Substitutions in a minibinder against a GAF domain-containing protein

The target is a GAF domain-containing protein.

Target sequence: MNETIKSKENYELVQLKIESLLEDESDWVSAMATVVSELHNNFSHFNWTGFYRVTSPSLLKIGPYQGTHGCLTIPFSKGICGAAAREKQTQLVPDVHEREDHIACSSSTLSEIVIPVLDSNQNVLAVLDIDSDTENAFSSFDKDFLEKLCKYLGKKYS

Starting binder sequence: DYSDFADTDNAGLTPGQRDQKRMARIARMLELEAEMLARDPGDTGAQRSYDADLRTYNELAARQ

The two are predicted to dock like this:
Amino acid sequence: MNETIKSKENYELVQLKIESLLEDESDWVSAMATVVSELHNNFSHFNWTGFYRVTSPSLLKIGPYQGTHGCLTIPFSKGICGAAAREKQTQLVPDVHEREDHIACSSSTLSEIVIPVLDSNQNVLAVLDIDSDTENAFSSFDKDFLEKLCKYLGKKYS
Amino acid sequence: DYSDFADTDNAGLTPGQRDQKRMARIARMLELEAEMLARDPGDTGAQRSYDADLRTYNELAARQ
């Protein structure tokens, strides 16, 4: 189907762009900003795209992002981002209003995916947080791509 | 059908060989962007990406 073909081509293109732009980039902040820009601007259902960084034990602080203002600080004990960091596993959420731990940093979010970025020792460096204003916006295909991206980032920048 | 993300293995490569690998990657990007533009010629985002990637490709080619 044309939508499936278009989605796969977009991901291949985004992967090639990220690999090209980060080839000689050693700065983690620049890398996060680049990844956010490429993801956010190439998928129309990505309505908020950003990283939350681990800045102290059990605490996430907002990093590079695109979209409207988000929460500045998220403890590991709270939110879907907290769950991803705490459990070290992707949180794929088809309907945020069915999650009791959802923090409403944006009033328009209907679905969300959060992927942890783990270092070589399996410690959390950050989480990649993507919100959509569409319900069930993230498939297993999106999850697989984003997990591979975050695994690459964790290996490269840790 | 994604491959894993990978850094380019540049060990032992000359600057020219590194440029050739970059050019090959950009050539694939241009193919994809051209296909997007063929389906939607009004896609200004794809057009900007194509123009930028073509400039980078041409700069690398000029160094050869």

Every structure and every effect on binding described here is computed by prediction, not measured.

Step 1. With S3Y, the binder is predicted to grip the target about as well as the starting design, which remains the template for further substitutions. Binder S3, in the N-terminal loop, has a backbone hydrogen bond with target Q15. The tyrosine rests against Q15 instead, and binder F5 loses touch with target I18, so gains and losses may cancel.

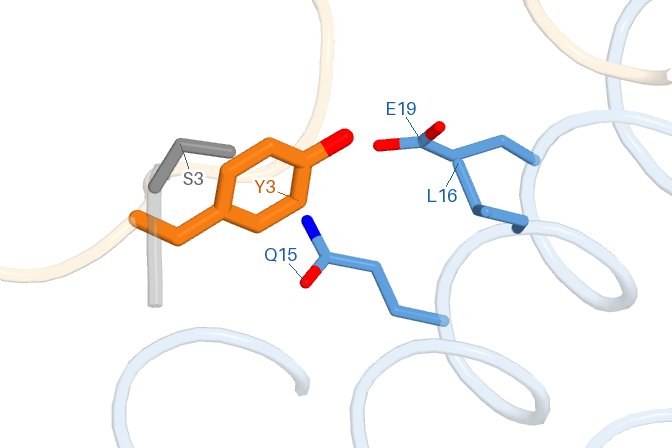
S3Y near target Q15, L16 and E19, with the old side chain gray, the new one orange and target residues blue. These views use one predicted model apiece and draw its polar contacts as dashes; only those that persist from model to model count as bonds in the text.

Step 2. According to the prediction, the A6L variant binds much as the template does. This loop position keeps its backbone hydrogen bond with target E19, the leucine adds packing against that residue, and binder D4 gains a salt bridge to target K148. The added contacts bring no evident benefit, and A6 stays.

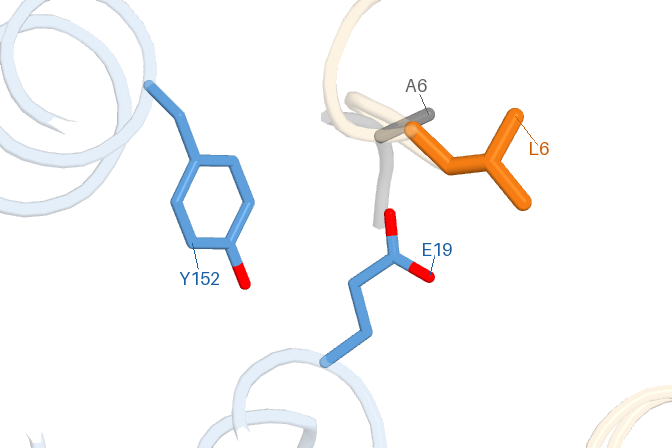
A6L beside target E19 and Y152.

Step 3. Predicted binding under S3M + R25F is severely impaired. In the template, binder R25 in helix 1 lies across target L16, E19 and S20 and pairs with E23. The variant cannot be placed reliably on the target, so its contacts are unknown. A rigid, uncharged ring may suit this partly acidic patch poorly, but its effect is inseparable from that of S3M. Neither is kept.

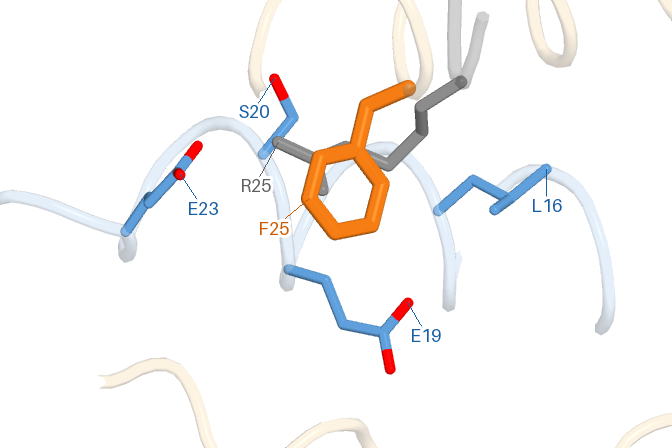
R25F with target L16, E19, S20 and E23.

Step 4. When R25K is applied, the hold on the target should persist essentially unchanged. Lysine still lies against target L16 and forms a salt bridge with E19 in place of E23. A flexible, positive side chain can apparently use either glutamate. The template stands.

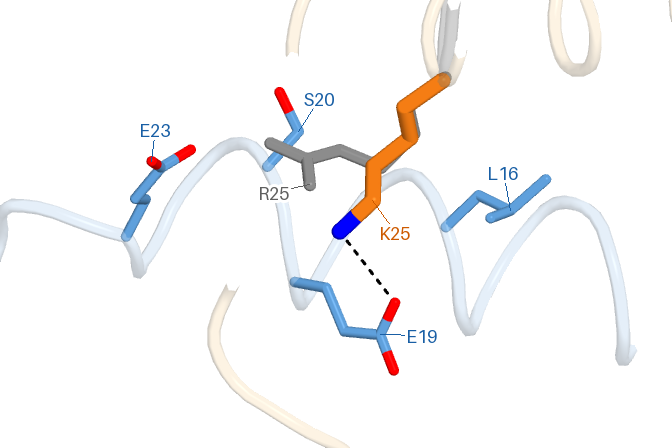
R25K among target L16, E19, S20 and E23.

Step 5. R22Y, compared with the template, is predicted to reduce affinity. Binder R22 in helix 1 forms salt bridges with target E23 and D24. Tyrosine retains the packing against E23 and hydrogen bonds to D24, while binder R25 gains a hydrogen bond to target S20. These probably fail to replace the lost charge pairing, and R22 stays.

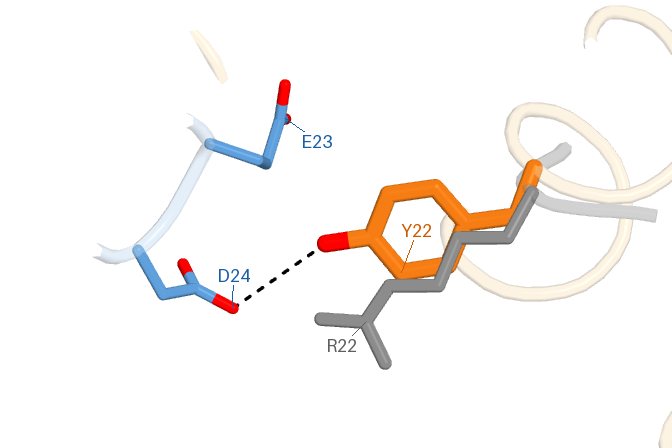
R22Y next to target E23 and D24.

Step 6. As for R28P, the binder ends up binding worse in the model. Binder R28 pairs with target E12 and leans on L16, whereas proline only grazes L16. Contacts shift elsewhere too, with binder R22 losing its salt bridge to target E23. Proline removes the charge and, lacking a backbone NH, may also distort helix 1. It is dropped.

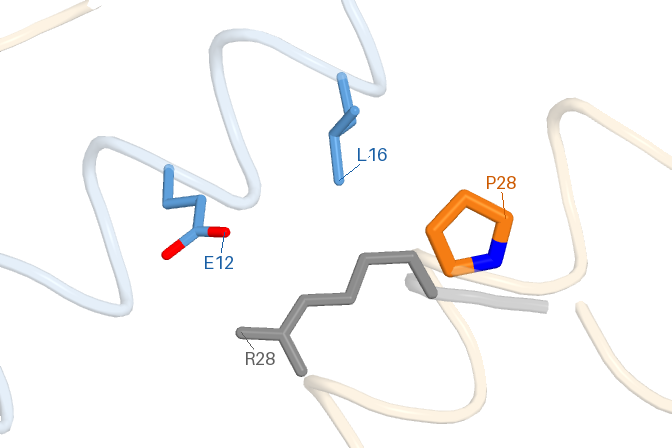
R28P with target E12 and L16.

Step 7. With Y2L + R25V, the binder is predicted to grip the target better, and this variant becomes the template. Binder L2 covers the same aromatic patch as tyrosine, target Y11, F141 and F145, without the backbone hydrogen bond to K148. V25 gives up the arginine's salt bridge and only brushes target L16. These reduced contacts do not explain the gain, and neither substitution can be credited alone.

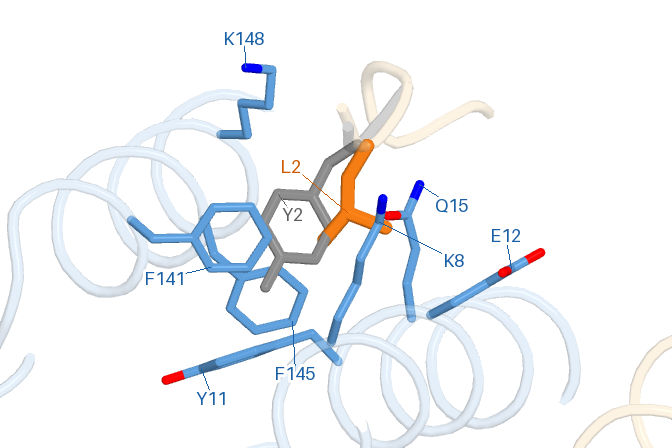
Y2L near target Y11, F141, F145 and K148.

Step 8. According to the prediction, the L2I variant binds about as well as the template. Isoleucine keeps target F141 and F145, leaves Y11, and meets D144 and K148, the latter with a backbone hydrogen bond as well. Either aliphatic shape seems adequate against the phenylalanines. L2 is retained.

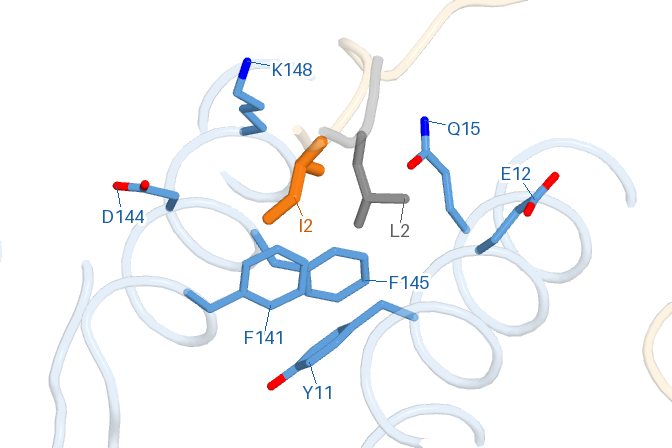
L2I with target Y11, F141, D144, F145 and K148.

Step 9. Modelled binding under N10F is preserved. Binder N10, in the loop, hydrogen bonds to target E23. Phenylalanine lies against that glutamate instead, and binder R18 loses its salbridge partner there. The hydrogen bond appears dispensable when packing replaces it. The template does not change.

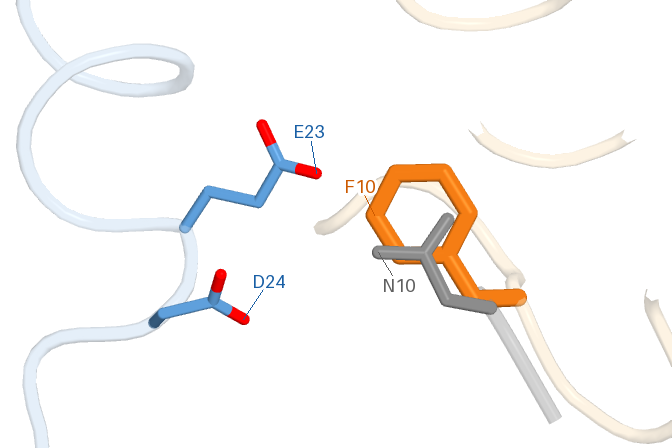
N10F beside target E23 and D24.

Step 10. When V25I is applied, binding should weaken sharply. Where valine hardly reaches target L16, isoleucine presses against L16, E19 and S20, while binder D7 loses its hydrogen bond to target Y152 and its salt bridge to K156. Flexible arginine and lysine were tolerated here, so size alone is an unlikely cause. Stiff, branched bulk may instead shift the binder enough to disturb the loop. V25 stays.

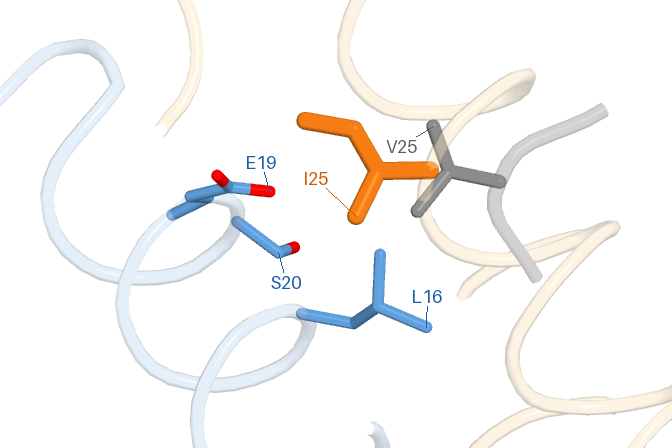
V25I facing target L16, E19 and S20.

Step 11. F5H, compared with the template, is predicted to reduce affinity greatly. Binder F5 reaches from the loop between target helices, contacting Q15, I18 and E19 on one and F145, K148, L149 and Y152 on the other. No dependable bound arrangement emerges for the variant. The smaller, more polar histidine probably cannot satisfy this largely hydrophobic pocket, and it is discarded.

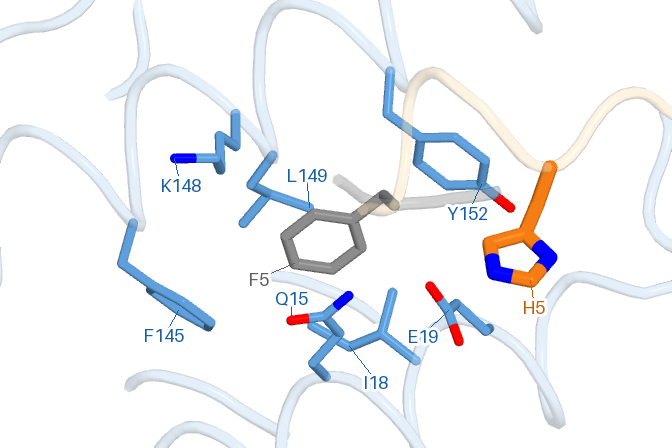
F5H, laid onto the earlier design's pose, with target I18, F145, L149 and Y152 among the residues drawn.

Step 12. As for N10E, the binder ends up with far worse predicted binding. The hydrogen bond to target E23 disappears, the glutamate finds no lasting partner, and binder D7 lets go of target Y152 and K156. Since neutral phenylalanine was tolerated, repulsion from target E23 and D24 is a plausible cause. N10 stays in the binder.

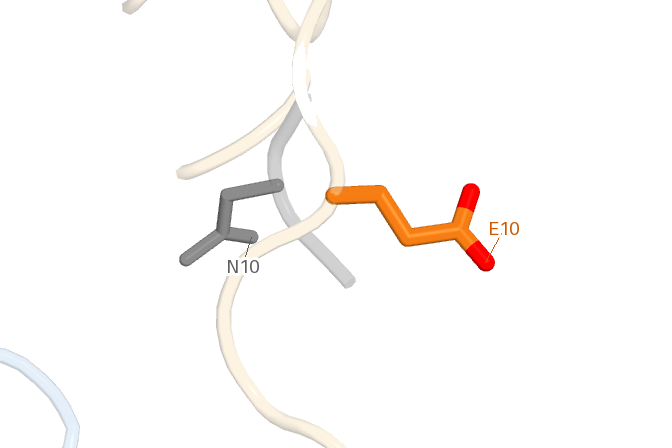
N10E, with the old binder laid onto the new pose and no target residue close enough to draw.

Step 13. With R18S + S49N, the binder is expected to grip the target far worse. In helix 1, serine loses the salt bridges that R18 makes with target E23 and D24. In helix 2, position 49 moves its hydrogen bond from target K17 to N42. Binder K21 picks up target E23, but binder D7 loses its bond to target Y152. The missing arginine may matter, although the pair leaves this open. Neither is carried forward.

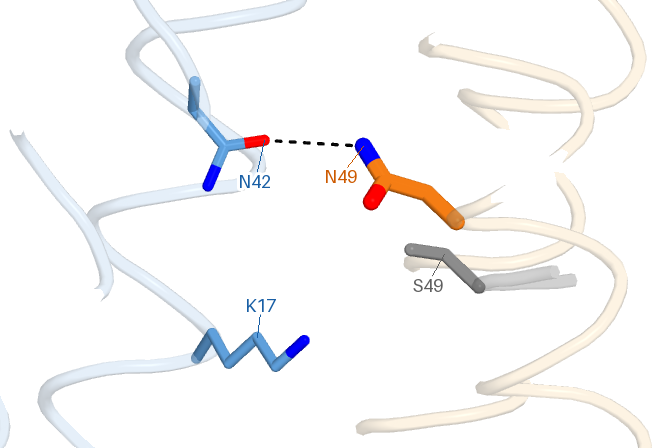
S49N with target K17 and N42.

Step 14. According to the prediction, the N10A + L32M variant binds far worse than the template. Alanine cannot make the asparagine's hydrogen bond and scarcely meets target E23, while M32 in helix 1 touches target E12 and L13 as leucine does. Binder R18 and R28 lose salt bridges to target E23 and E12 respectively, which may outweigh a new one from binder D53 to target K17. Either substitution could be responsible, and both are dropped.

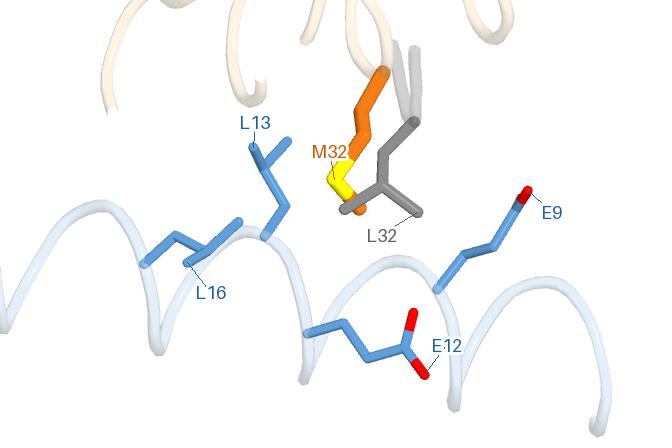
L32M near target E9, E12, L13 and L16.

Step 15. Computed binding under G45Y is improved. Binder G45 in helix 2 has no stable contact with the target, whereas tyrosine hydrogen bonds to target E38 and rests on N41. Binder E33 and D53 also gain salt bridges to target K17, as binder S49 releases it. The large side chain seems to extend the interface onto a polar surface that glycine cannot reach. Y45 joins the template.

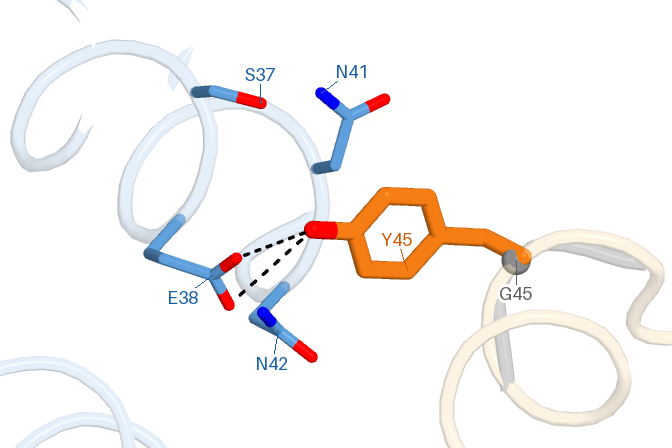
G45Y with target S37, E38, N41 and N42, the old binder laid onto the new pose.

Step 16. When M36K is applied, contact with the target should strengthen. Methionine in helix 1 lies against target L13, while lysine hydrogen bonds to target N10 and N42. Binder Y45 adds a hydrogen bond to target S37 and packing against E38, although binder R22 loses its salt bridge to target E23. An amine on a long side chain probably suits these asparagines better than a nonpolar tip. This variant is the new template.

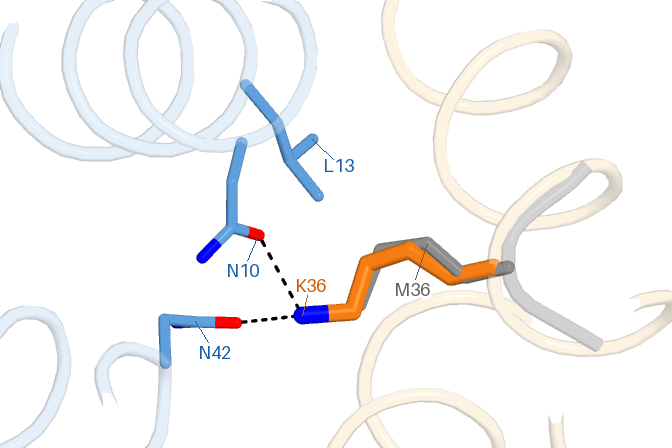
M36K among target N10, L13 and N42.

Step 17. S3K + Y45E, compared with the template, is predicted to reduce affinity. Binder K3 keeps only the backbone hydrogen bond with target Q15. E45 abandons the tyrosine's contacts with target S37, E38 and N42 and just skims N41, and binder D53 parts from target K17. Losing the ring and placing an acid near target E38 could explain the decline, but S3K may contribute. The template stands.

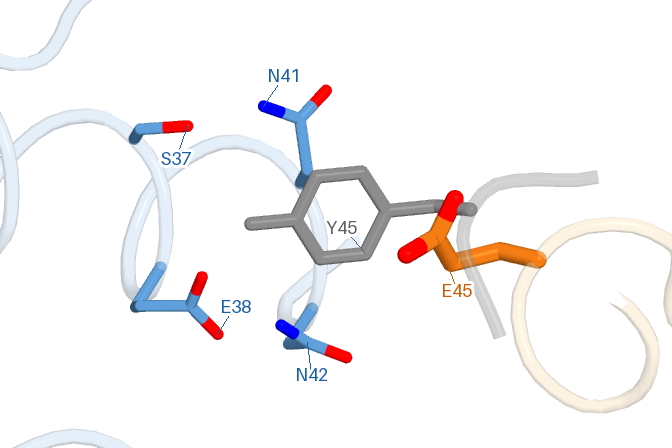
Y45E beside target S37, E38, N41 and N42.

Step 18. As for M29H + L32A, the modelled binder ends up binding far worse. Binder M29 spans target L13, L16, K17 and S20, of which histidine keeps L16 and K17. A32 retains target L13 but no longer reaches E9 or E12, and binder R28 loses its salt bridge to E12. Thinner hydrophobic packing along helix 1 is the likely cause, with each substitution's share unknown. Neither is kept.

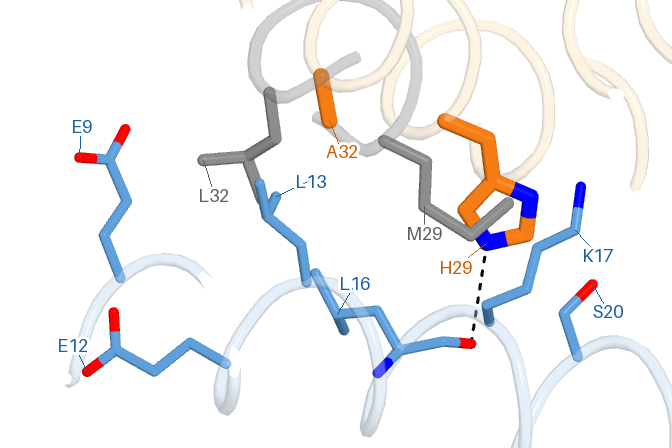
M29H + L32A with target E9, E12, L13, L16, K17 and S20.

Step 19. With D53Y, the binder is predicted to grip the target far worse. Binder D53 in helix 2 forms a salt bridge with target K17, which tyrosine cannot supply. The variant's position on the target is too uncertain to show whether lost charge or added bulk matters more. D53 stays.

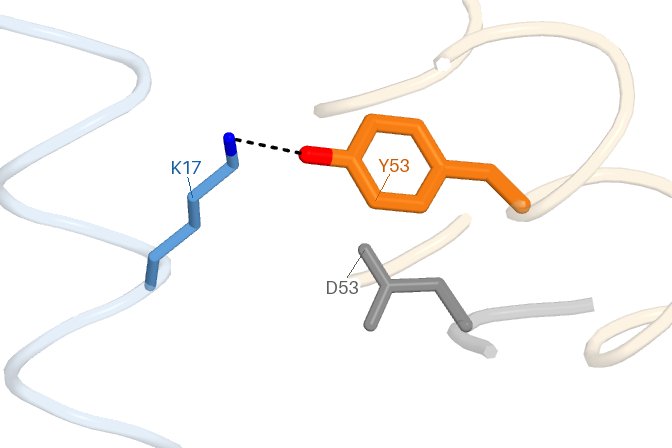
D53Y with target K17.

The best design overall is the template from step 16. It carries Y2L + R25V + M36K + G45Y, has a confidently modelled interface, and is predicted to bind far better than the starting design.

Final binder sequence: DLSDFADTDNAGLTPGQRDQKRMAVIARMLELEAEKLARDPGDTYAQRSYDADLRTYNELAARQ

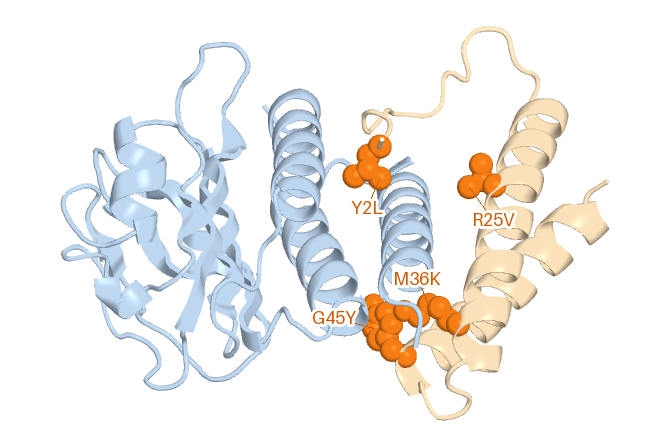
The final complex, with the target pale blue, the binder pale orange and the side chains that differ from the start as orange spheres.

The predictions favor a binder with hydrophobic anchors bordered by complementary polar groups. In the loop, that means phenylalanine at position 5 for the pocket around target I18, F145, L149 and Y152, and leucine or isoleucine at position 2 against target F141 and F145. On helix 1, M29 and L32 cover the stretch around target L13 and L16. Around these anchors, binder R18 pairs with target E23 and D24, binder R28 with target E12, binder D7 with target K156, and binder E33 and D53 with target K17. The gains traceable to single substitutions come from K36 and Y45, long side chains that hydrogen bond to target N10, S37, E38 and N42.

The predictions disfavor histidine at binder position 5, an acid at 10, proline at 28, and tyrosine in place of R22 or D53. Position 25 accommodates valine or a flexible positive residue, but isoleucine is costly despite touching more of the target. The support for R18, M29 and L32 is less direct, since each is changed only as part of a pair.